Student: What is the target, and where does the binder sit on it?

Tutor: It is limonene-1,2-epoxide hydrolase from Sphingomonadaceae. The binder, a nanobody, is modelled against a patch of loops with adjoining helices and strands. Nothing here is measured: the structures are predictions, and every outcome is inferred from them.

Student: These are the sequences, each numbered sequentially, without an antibody numbering scheme.

Target: MDNKAVVTAFIDAWNELDWTTIESLLAEDIAYQNMPWEPYHGREAVMESLKSLGVEESDWITHNQIGEGDLVINERTDRVRMNGVWKSVKLMGIFRLRDGLICEWREYFDPGELAHDIPPPEHAR

Starting nanobody: QVQLQESGGGLVQAGGSLRLSCAASGNGFGINPPGWYRQAPGKEREFVAAIDRSGVAYYADSVKGRFTISRDNAKNTVYLQMNSLKPEDTAVYYCASNFGGYWGQGTQVTVSS

Here is the predicted structure of the unmutated complex.
């Protein structure tokens, strides 16, 4: 599976909240960072951080994705429901892969977008 | 479940200072960065500042150098020190956690000229 396909599978797993698949695509020594804040190191700590968000539904939309060598970069709109309320953020994601696993994951976004609730996406229940 | 309660708002002259507090009940803020947002009359709510569990802070450009966010993890409390206040800082200030999943009721800050 090429590196772009690994990242696509990762995004798809997020949209299903498939924690087993999400975890299986992370390297043991992964660094996960929401810029500009400090990264989480290690697969266990990263999974704890992700699960602690309390996401109830996920709708991550990839607009553009490119890959070269061990890097995959995508432009997304991530919509998530937390505590019964939908949020949306536009972001750029950078993924570095090693042996088909994500070993670095950085996300760049504007926290100001979190100030607003959005209506449920058309597919939401 | 977390409940957030802001305090410390009030009326202050331009150039003055205020310190806001946000106390989290229940399980506290968790591992994701809590922060402050504000809403001025007739405007949309906007980001002010957020701080991660290690104390790394991020600020909106409009408040950099004047506002300082800090936290006391033992007290489950986040603070916003607001110095050199301007009339355009007048707003209801909200504490938020979990990337905007939980919000407090807000505290009014009014800066008179």
């Amino acid at each position: 599976m090429d590196n772009k396909a690994v990242v696509t599978a990762f995004i798809d797993a997020w949209n299903e909240l498939d924690w087993t698949t999400i975890e299986s695509l992370l390297a043991e020594d992964i660094a996960y960072q929401n810029m500009p804040w400090e990264p989480y190191h290690g697969r266990e700590a990263v999974m704890e951080s992700l699960k602690s968000l309390g996401v109830e539904e996920s709708d991550w939309i990839t607009h553009n994705q490119i890959g070269e060598g061990d890097l995959v970069i995508n432009e997304r709109t991530d919509r998530v429901r937390m505590n019964g309320v939908w949020k949306s953020v536009k972001l750029m994601g950078i993924f570095r892969l090693r042996d088909g696993l994500i070993c670095e994951w950085r996300e760049y976004f504007d926290p100001g977008e979190l100030a607003h609730d959005i209506p449920p996406p058309e597919h939401a229940r | 479940q977390v409940q957030l309660q802001e305090s410390g708002g009030g009326l202050v002259q331009a150039g003055g200072s205020l310190r806001l507090s946000c106390a989290a009940s229940g399980n506290g803020f968790g591992i994701n960065p809590p922060g402050w947002y504000r809403q001025a009359p007739g405007k949309e709510r906007e980001f002010v500042a957020a701080i991660d569990r290690s104390g790394v802070a991020y600020y909106a450009d409009s408040v950099k150098g004047r506002f300082t966010i800090s936290r006391d993890n033992a007290k489950n409390t986040v603070y916003l020190q607001m110095n050199s206040l301007k009339p355009e800082d007048t707003a209801v200030y909200y504490c938020a956690s979990n990337f905007g999943g939980y919000w407090g009721q807000g505290t009014q800050v009014t800066v008179s000229s």

Which parts meet?

Tutor: The nanobody's CDR1 and CDR2 loops face the target loop from P36 to Y40, with CDR1 also reaching S49 and L53. CDR3 lies against target L53, N83, K87, F109 and L114, and the framework meets the stretch from P111 to H116. Each trial makes substitutions in the nanobody and is compared with the template, the best design so far.

Student: The first trial is P33→L, in CDR1. How does it fare?

Tutor: It scores far below the template. Proline rests against target W37, whereas with leucine the nanobody has no reliably predicted placement. Leucine may fit poorly there, but there are no new contacts to check that against.

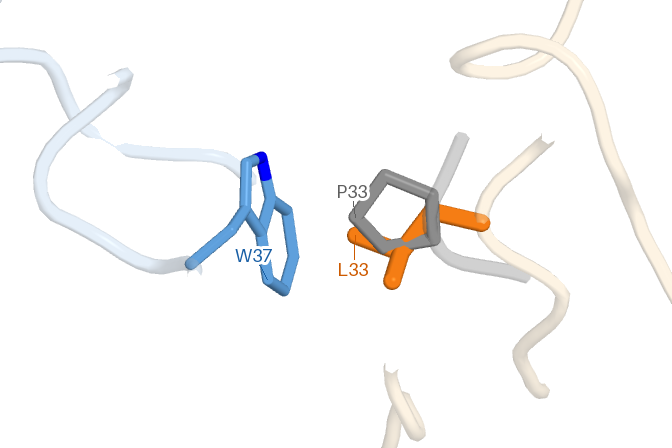
P33→L beside target W37, with the old side chain gray, the new one orange and target residues blue. The close-ups each come from a single predicted structure, whose polar contacts are dashed; some don't hold up in repeat predictions, and the text doesn't count them.

Student: What about D52→Y, in CDR2?

Tutor: That also scores far below. Aspartate lies against target W37 and hydrogen-bonds to the backbone of E38. With tyrosine, no dependable complex emerges, perhaps because a long aromatic side chain cannot replace a short polar one so near the target's main chain.

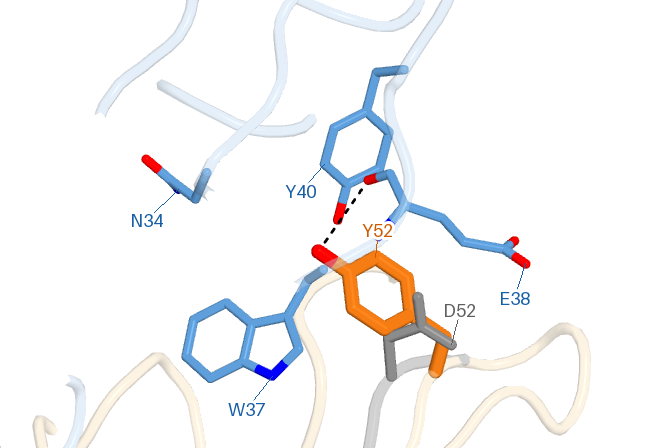
D52→Y with target N34, W37, E38 and Y40.

Student: And I31→T with P33→Y?

Tutor: The pair scores level with the template, so it is not kept. Threonine preserves the backbone hydrogen bond and contact with target Y40 but loses S49. Tyrosine still meets W37 and adds contact and a hydrogen bond with N34. Position 33 can therefore hold a larger residue, at least alongside T31, so size alone seems not to explain the leucine result.

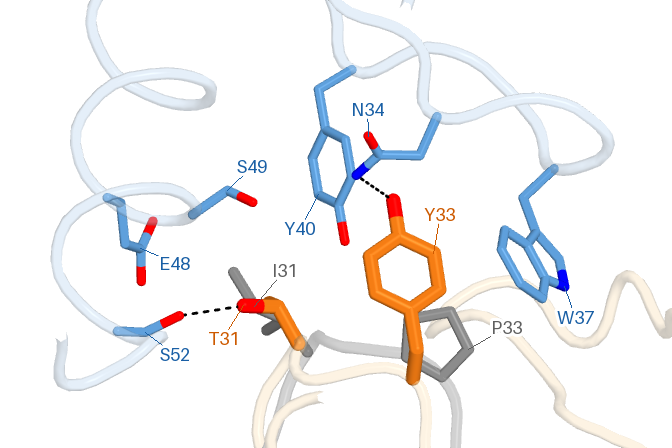
I31→T and P33→Y with target N34, W37, Y40 and S49.

Student: How does I31→F do with D52→E?

Tutor: The design falls far below the template. Phenylalanine keeps target Y40 and loses S49. Glutamate still bonds to the E38 backbone, but brings its negative charge close to that of E38. Nanobody V56 loses its backbone hydrogen bond to W37, and contacts with Y40 and H116 lapse elsewhere. Repulsion plausibly contributes, though the two substitutions cannot be separated.

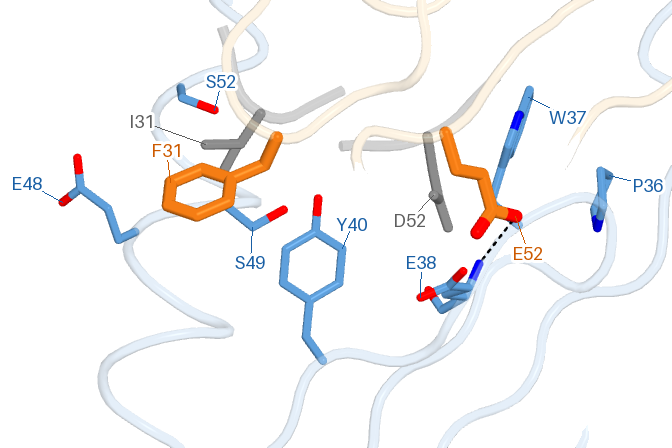
I31→F and D52→E with target W37, E38, Y40 and S49.

Student: Next comes D52→H with R53→Y, both in CDR2.

Tutor: This one scores below the template. Histidine touches target W37 and Y40 without bonding to the E38 backbone, and tyrosine touches Y40 without arginine's hydrogen bond. Nanobody V56 and Y58 both lose W37. New contacts form through CDR1 and CDR3, but apparently do not make up for the loosened CDR2.

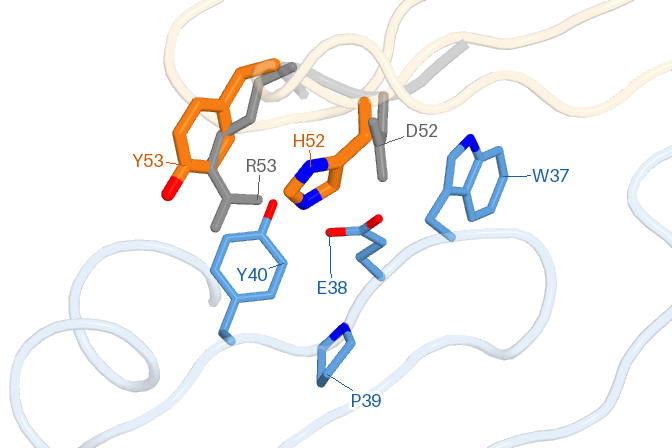
D52→H and R53→Y with target W37, E38, P39 and Y40.

Student: What happens with R53→N and, in CDR3, G101→I?

Tutor: Together they score below. Asparagine has no lasting contact where arginine held target Y40. Isoleucine reaches M82, N83, V85 and K87, but glycine's backbone hydrogen bond to N83 is gone. Nanobody V56 also lets go of W37, and N98 of the L53 backbone. The lost hydrogen bonds may outweigh the added packing, with either substitution potentially responsible.

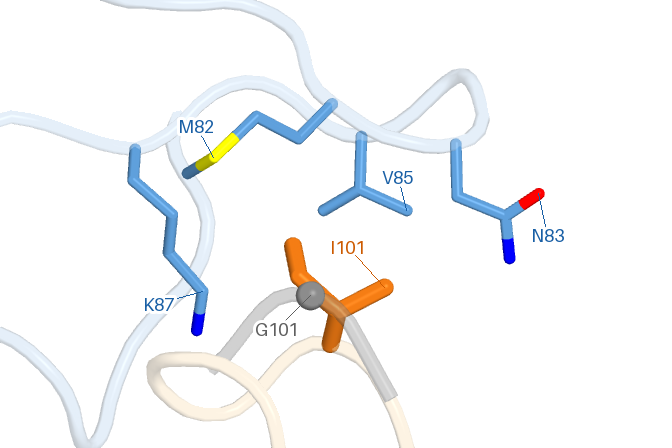
G101→I with target M82, N83, V85 and K87.

Student: And D52→V alone?

Tutor: It scores far below the template. Valine touches target W37 and E38, but its hydrocarbon side chain cannot hydrogen-bond, and the link to the E38 backbone disappears. So do the bonds from nanobody V56 to W37 and from nanobody Y37 to the P111 backbone. Every replacement of D52 has accompanied a drop, suggesting that both its short reach and its polarity help seat CDR2.

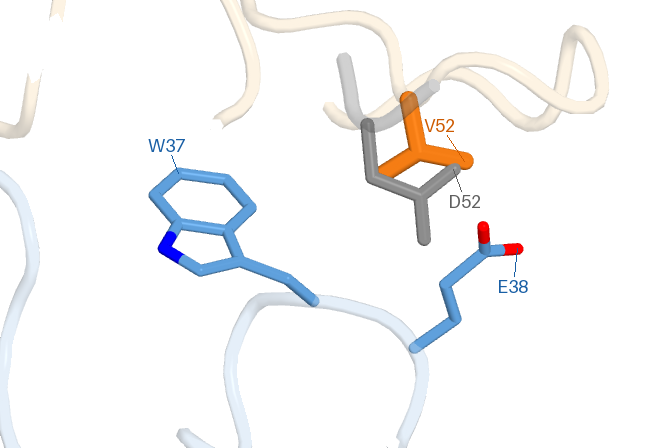
D52→V with target W37 and E38.

Student: Farther along CDR2, what does Y58→L do?

Tutor: It scores above the template and is carried forward. Leucine touches the same target residues as tyrosine, P36, W37 and P111, while framework R45 gains a backbone hydrogen bond to target H116. Those three rings offer a largely nonpolar surface, and a smaller aliphatic side chain may let the nanobody settle against it more comfortably.

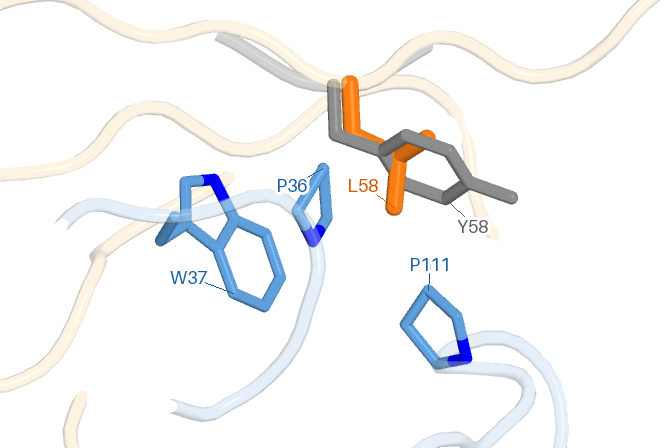
Y58→L with target P36, W37 and P111.

Student: On that template, how about F99→P with G101→A?

Tutor: That CDR3 pair comes out below. Proline keeps target L53 and L114 and gains M82, but loses phenylalanine's contact with F109. Alanine retains the backbone bond to N83 and also touches M82. Losing an aromatic ring from a hydrophobic patch is a plausible cause, as is proline's constraint on the loop, but neither substitution is tested alone.

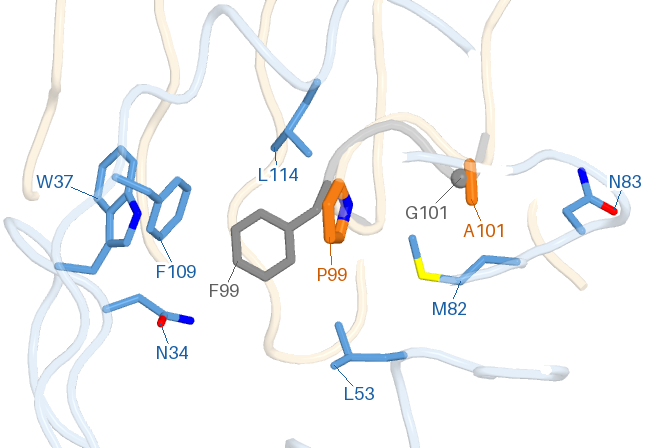
F99→P and G101→A with target L53, M82, N83, F109 and L114.

Student: What if P33→L comes with A50→L, in CDR2?

Tutor: The result scores far below the template. L33 touches target W37, as proline does, but L50 leaves W37 and only grazes A115. The nanobody shifts: its Y37 loses the hydrogen bond to the P111 backbone, and the framework finds different contacts around A115, H116 and I118. Crowding could explain the move, although P33→L does badly even alone, so the cost of A50→L is unclear.

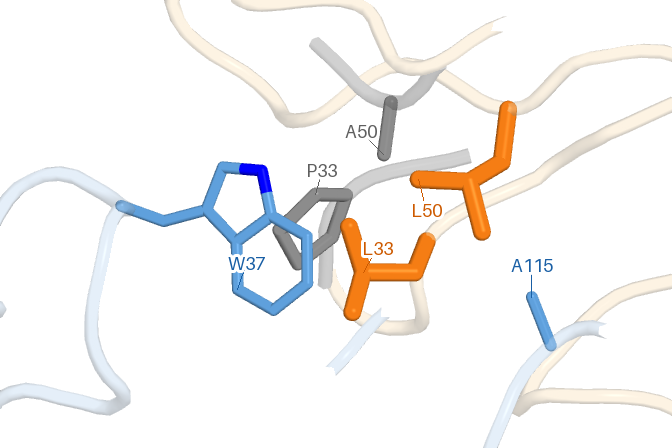
P33→L and A50→L with target W37 and A115.

Student: And V56→I with L58→M?

Tutor: They score on a par with the template, which stays. Isoleucine keeps valine's contact and backbone bond with target W37 and adds a touch on E38. Methionine covers P36, W37 and P111 just as leucine does. Similar nonpolar side chains seem able to do the same job here.

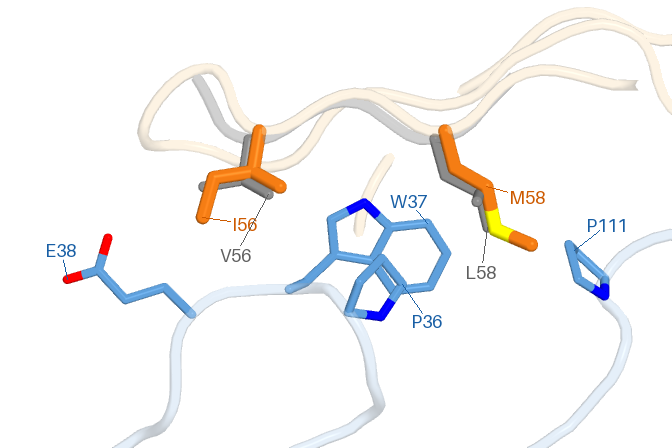
V56→I and L58→M with target P36, W37, E38 and P111.

Student: How does P33→R fare with A50→Q?

Tutor: It scores far below. Both original residues are small and rest on target W37, and with the replacements the prediction finds no convincing arrangement. Two long polar side chains, one charged, may be hard to bury against that ring system.

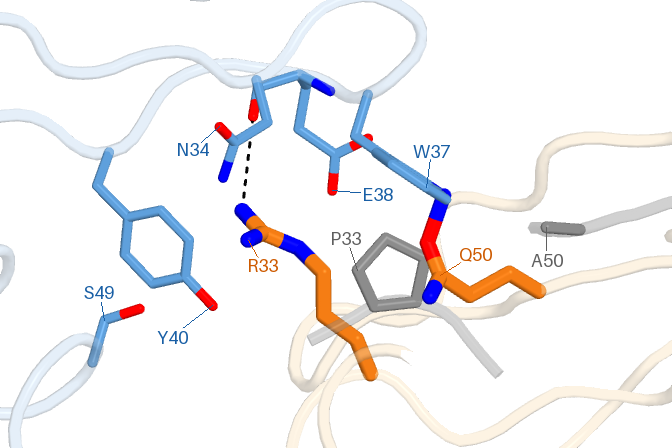
P33→R and A50→Q with target N34, W37, E38, Y40 and S49.

Student: R53→E reverses a charge. What follows?

Tutor: It scores about level, and is not adopted. In this template, arginine lies against target Y40 and hydrogen-bonds to it and to the P39 backbone. Glutamate holds no stable contact, though nanobody N32 picks up L53 and N98 bonds to the S52 backbone. Either these compensate, or arginine contributes less than its contacts suggest.

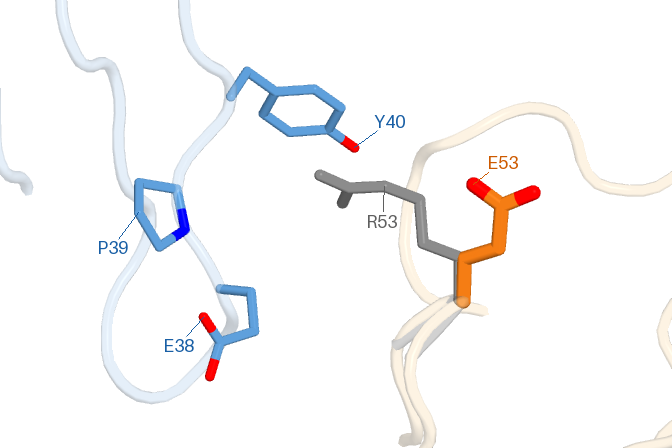
R53→E with target E38, P39 and Y40.

Student: What about I31→N together with G101→T?

Tutor: This pair scores above the template and replaces it. Asparagine keeps the contact and backbone bond with target Y40, and trades packing on S49 for a hydrogen bond to S52. Threonine adds contact with M82, V85 and K87 while preserving the backbone bond to N83, which the design with I101 loses. Both look chemically suitable, and this trial cannot divide the credit.

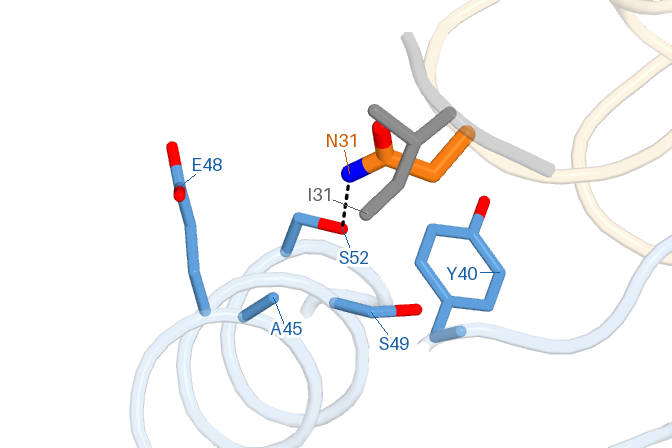
I31→N with target Y40, S49 and S52.

Student: From there, how do N32→T and F99→W do?

Tutor: They score above it, and both go forward. CDR1 position 32 only brushes the target, at Y40 and L53 before and L53 afterward. Tryptophan gives up L53, keeps F109 and L114, and reaches N34, W37 and M82. Its broader ring probably fills this mostly hydrophobic area better, making it the likelier contributor, though it is not tested separately.

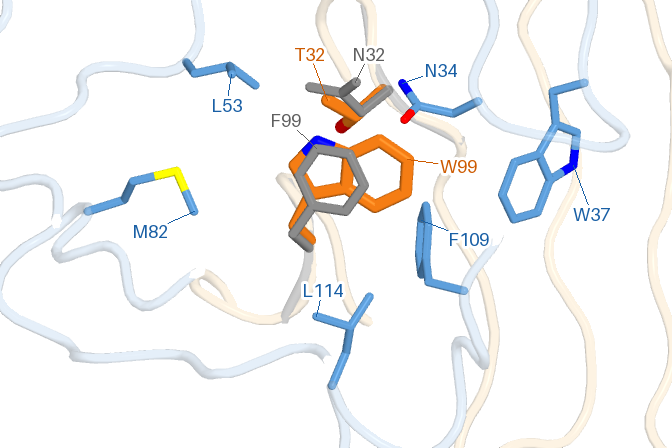
N32→T and F99→W with target N34, W37, L53, M82, F109 and L114.

Student: What does N31→S change?

Tutor: It scores level with the template, so asparagine stays. Serine keeps the hydrogen bonds to target Y40 and S52. It stops packing against Y40, but touches S49 and bonds to its backbone, an exchange with no apparent net benefit.

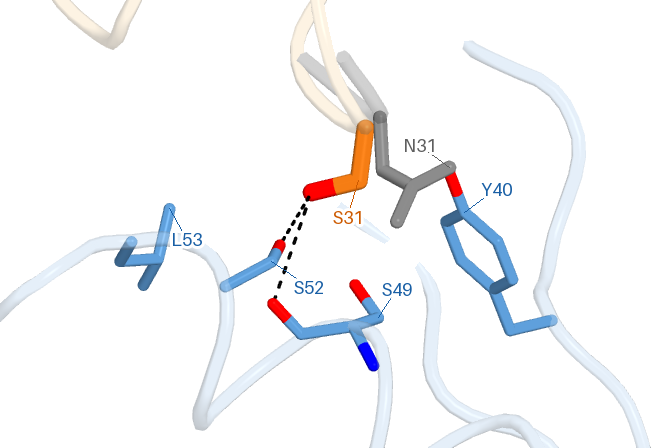
N31→S with target Y40, S49, S52 and L53.

Student: And N31→I, restoring the starting residue?

Tutor: Again it scores level, leaving the template unchanged. Isoleucine loses the hydrogen bond to target S52, regains S49 and keeps the backbone bond to Y40. That bond, shared by every residue tried here, may matter more than the side chain. This also hints that G101→T supplies the gain in its pairing with I31→N, although the background now differs.

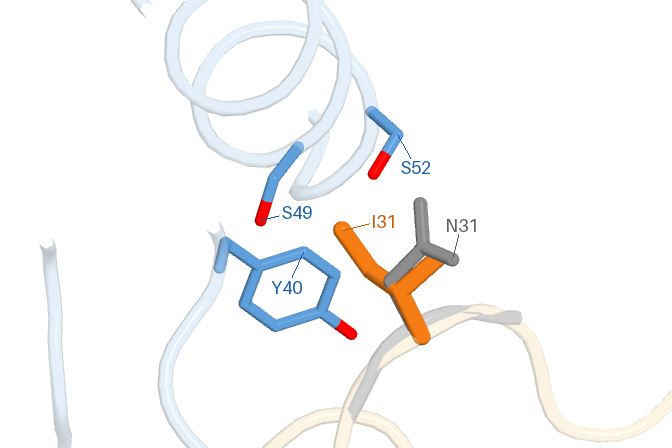
N31→I with target Y40, S49 and S52.

Student: What about R53→K?

Tutor: It scores on a par with the template and is not kept. Lysine retains the positive charge but makes none of arginine's contacts with target P39 and Y40 steadily. Since glutamate is tolerated too, neither those contacts nor that charge appears essential.

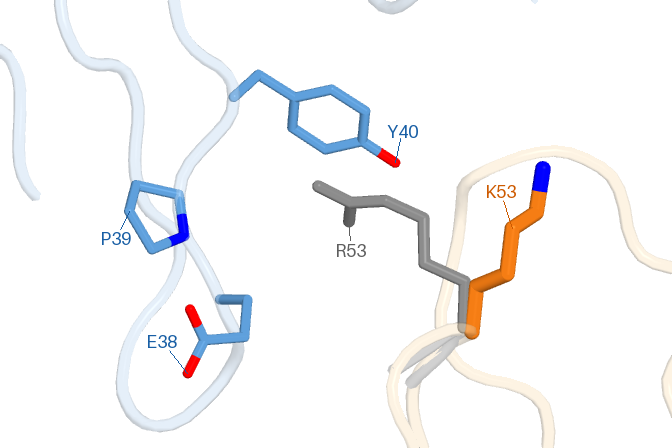
R53→K with target E38, P39 and Y40.

Student: Which design is best overall?

Tutor: The one carrying I31→N, N32→T, Y58→L, F99→W and G101→T. It scores far above the starting nanobody, and its interface is predicted with confidence.

Final nanobody: QVQLQESGGGLVQAGGSLRLSCAASGNGFGNTPPGWYRQAPGKEREFVAAIDRSGVALYADSVKGRFTISRDNAKNTVYLQMNSLKPEDTAVYYCASNWGTYWGQGTQVTVSS

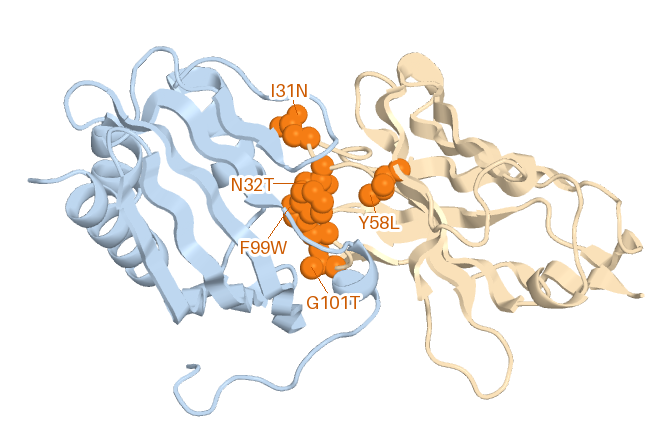
The whole final complex, with the target pale blue, the nanobody pale orange and side chains that differ from the start as orange spheres.

Student: So what does this target want from a binder?

Tutor: The predictions favor a close fit around target W37, supplied by nanobody P33, A50, D52, V56 and L58. Aspartate is preferred at 52, where it bonds to the target's E38 backbone, and medium-sized nonpolar side chains suit 56 and 58. In CDR3, they favor a broad aromatic at 99, spanning target W37, M82, F109 and L114, and threonine at 101, packing while its backbone bonds to N83, though both gains come from paired substitutions. Nanobody Y37, E44, R45, F47 and W103 cover the target from P111 to H116, but are never varied. Positions 31 and 53 are more forgiving.

The predictions argue against replacing D52, putting leucine at 33, or combining long polar residues at 33 and 50. Proline at 99 and larger residues at 50 are suspect, though seen only in pairs. Extra contacts that come at the cost of backbone hydrogen bonds are not expected to improve binding.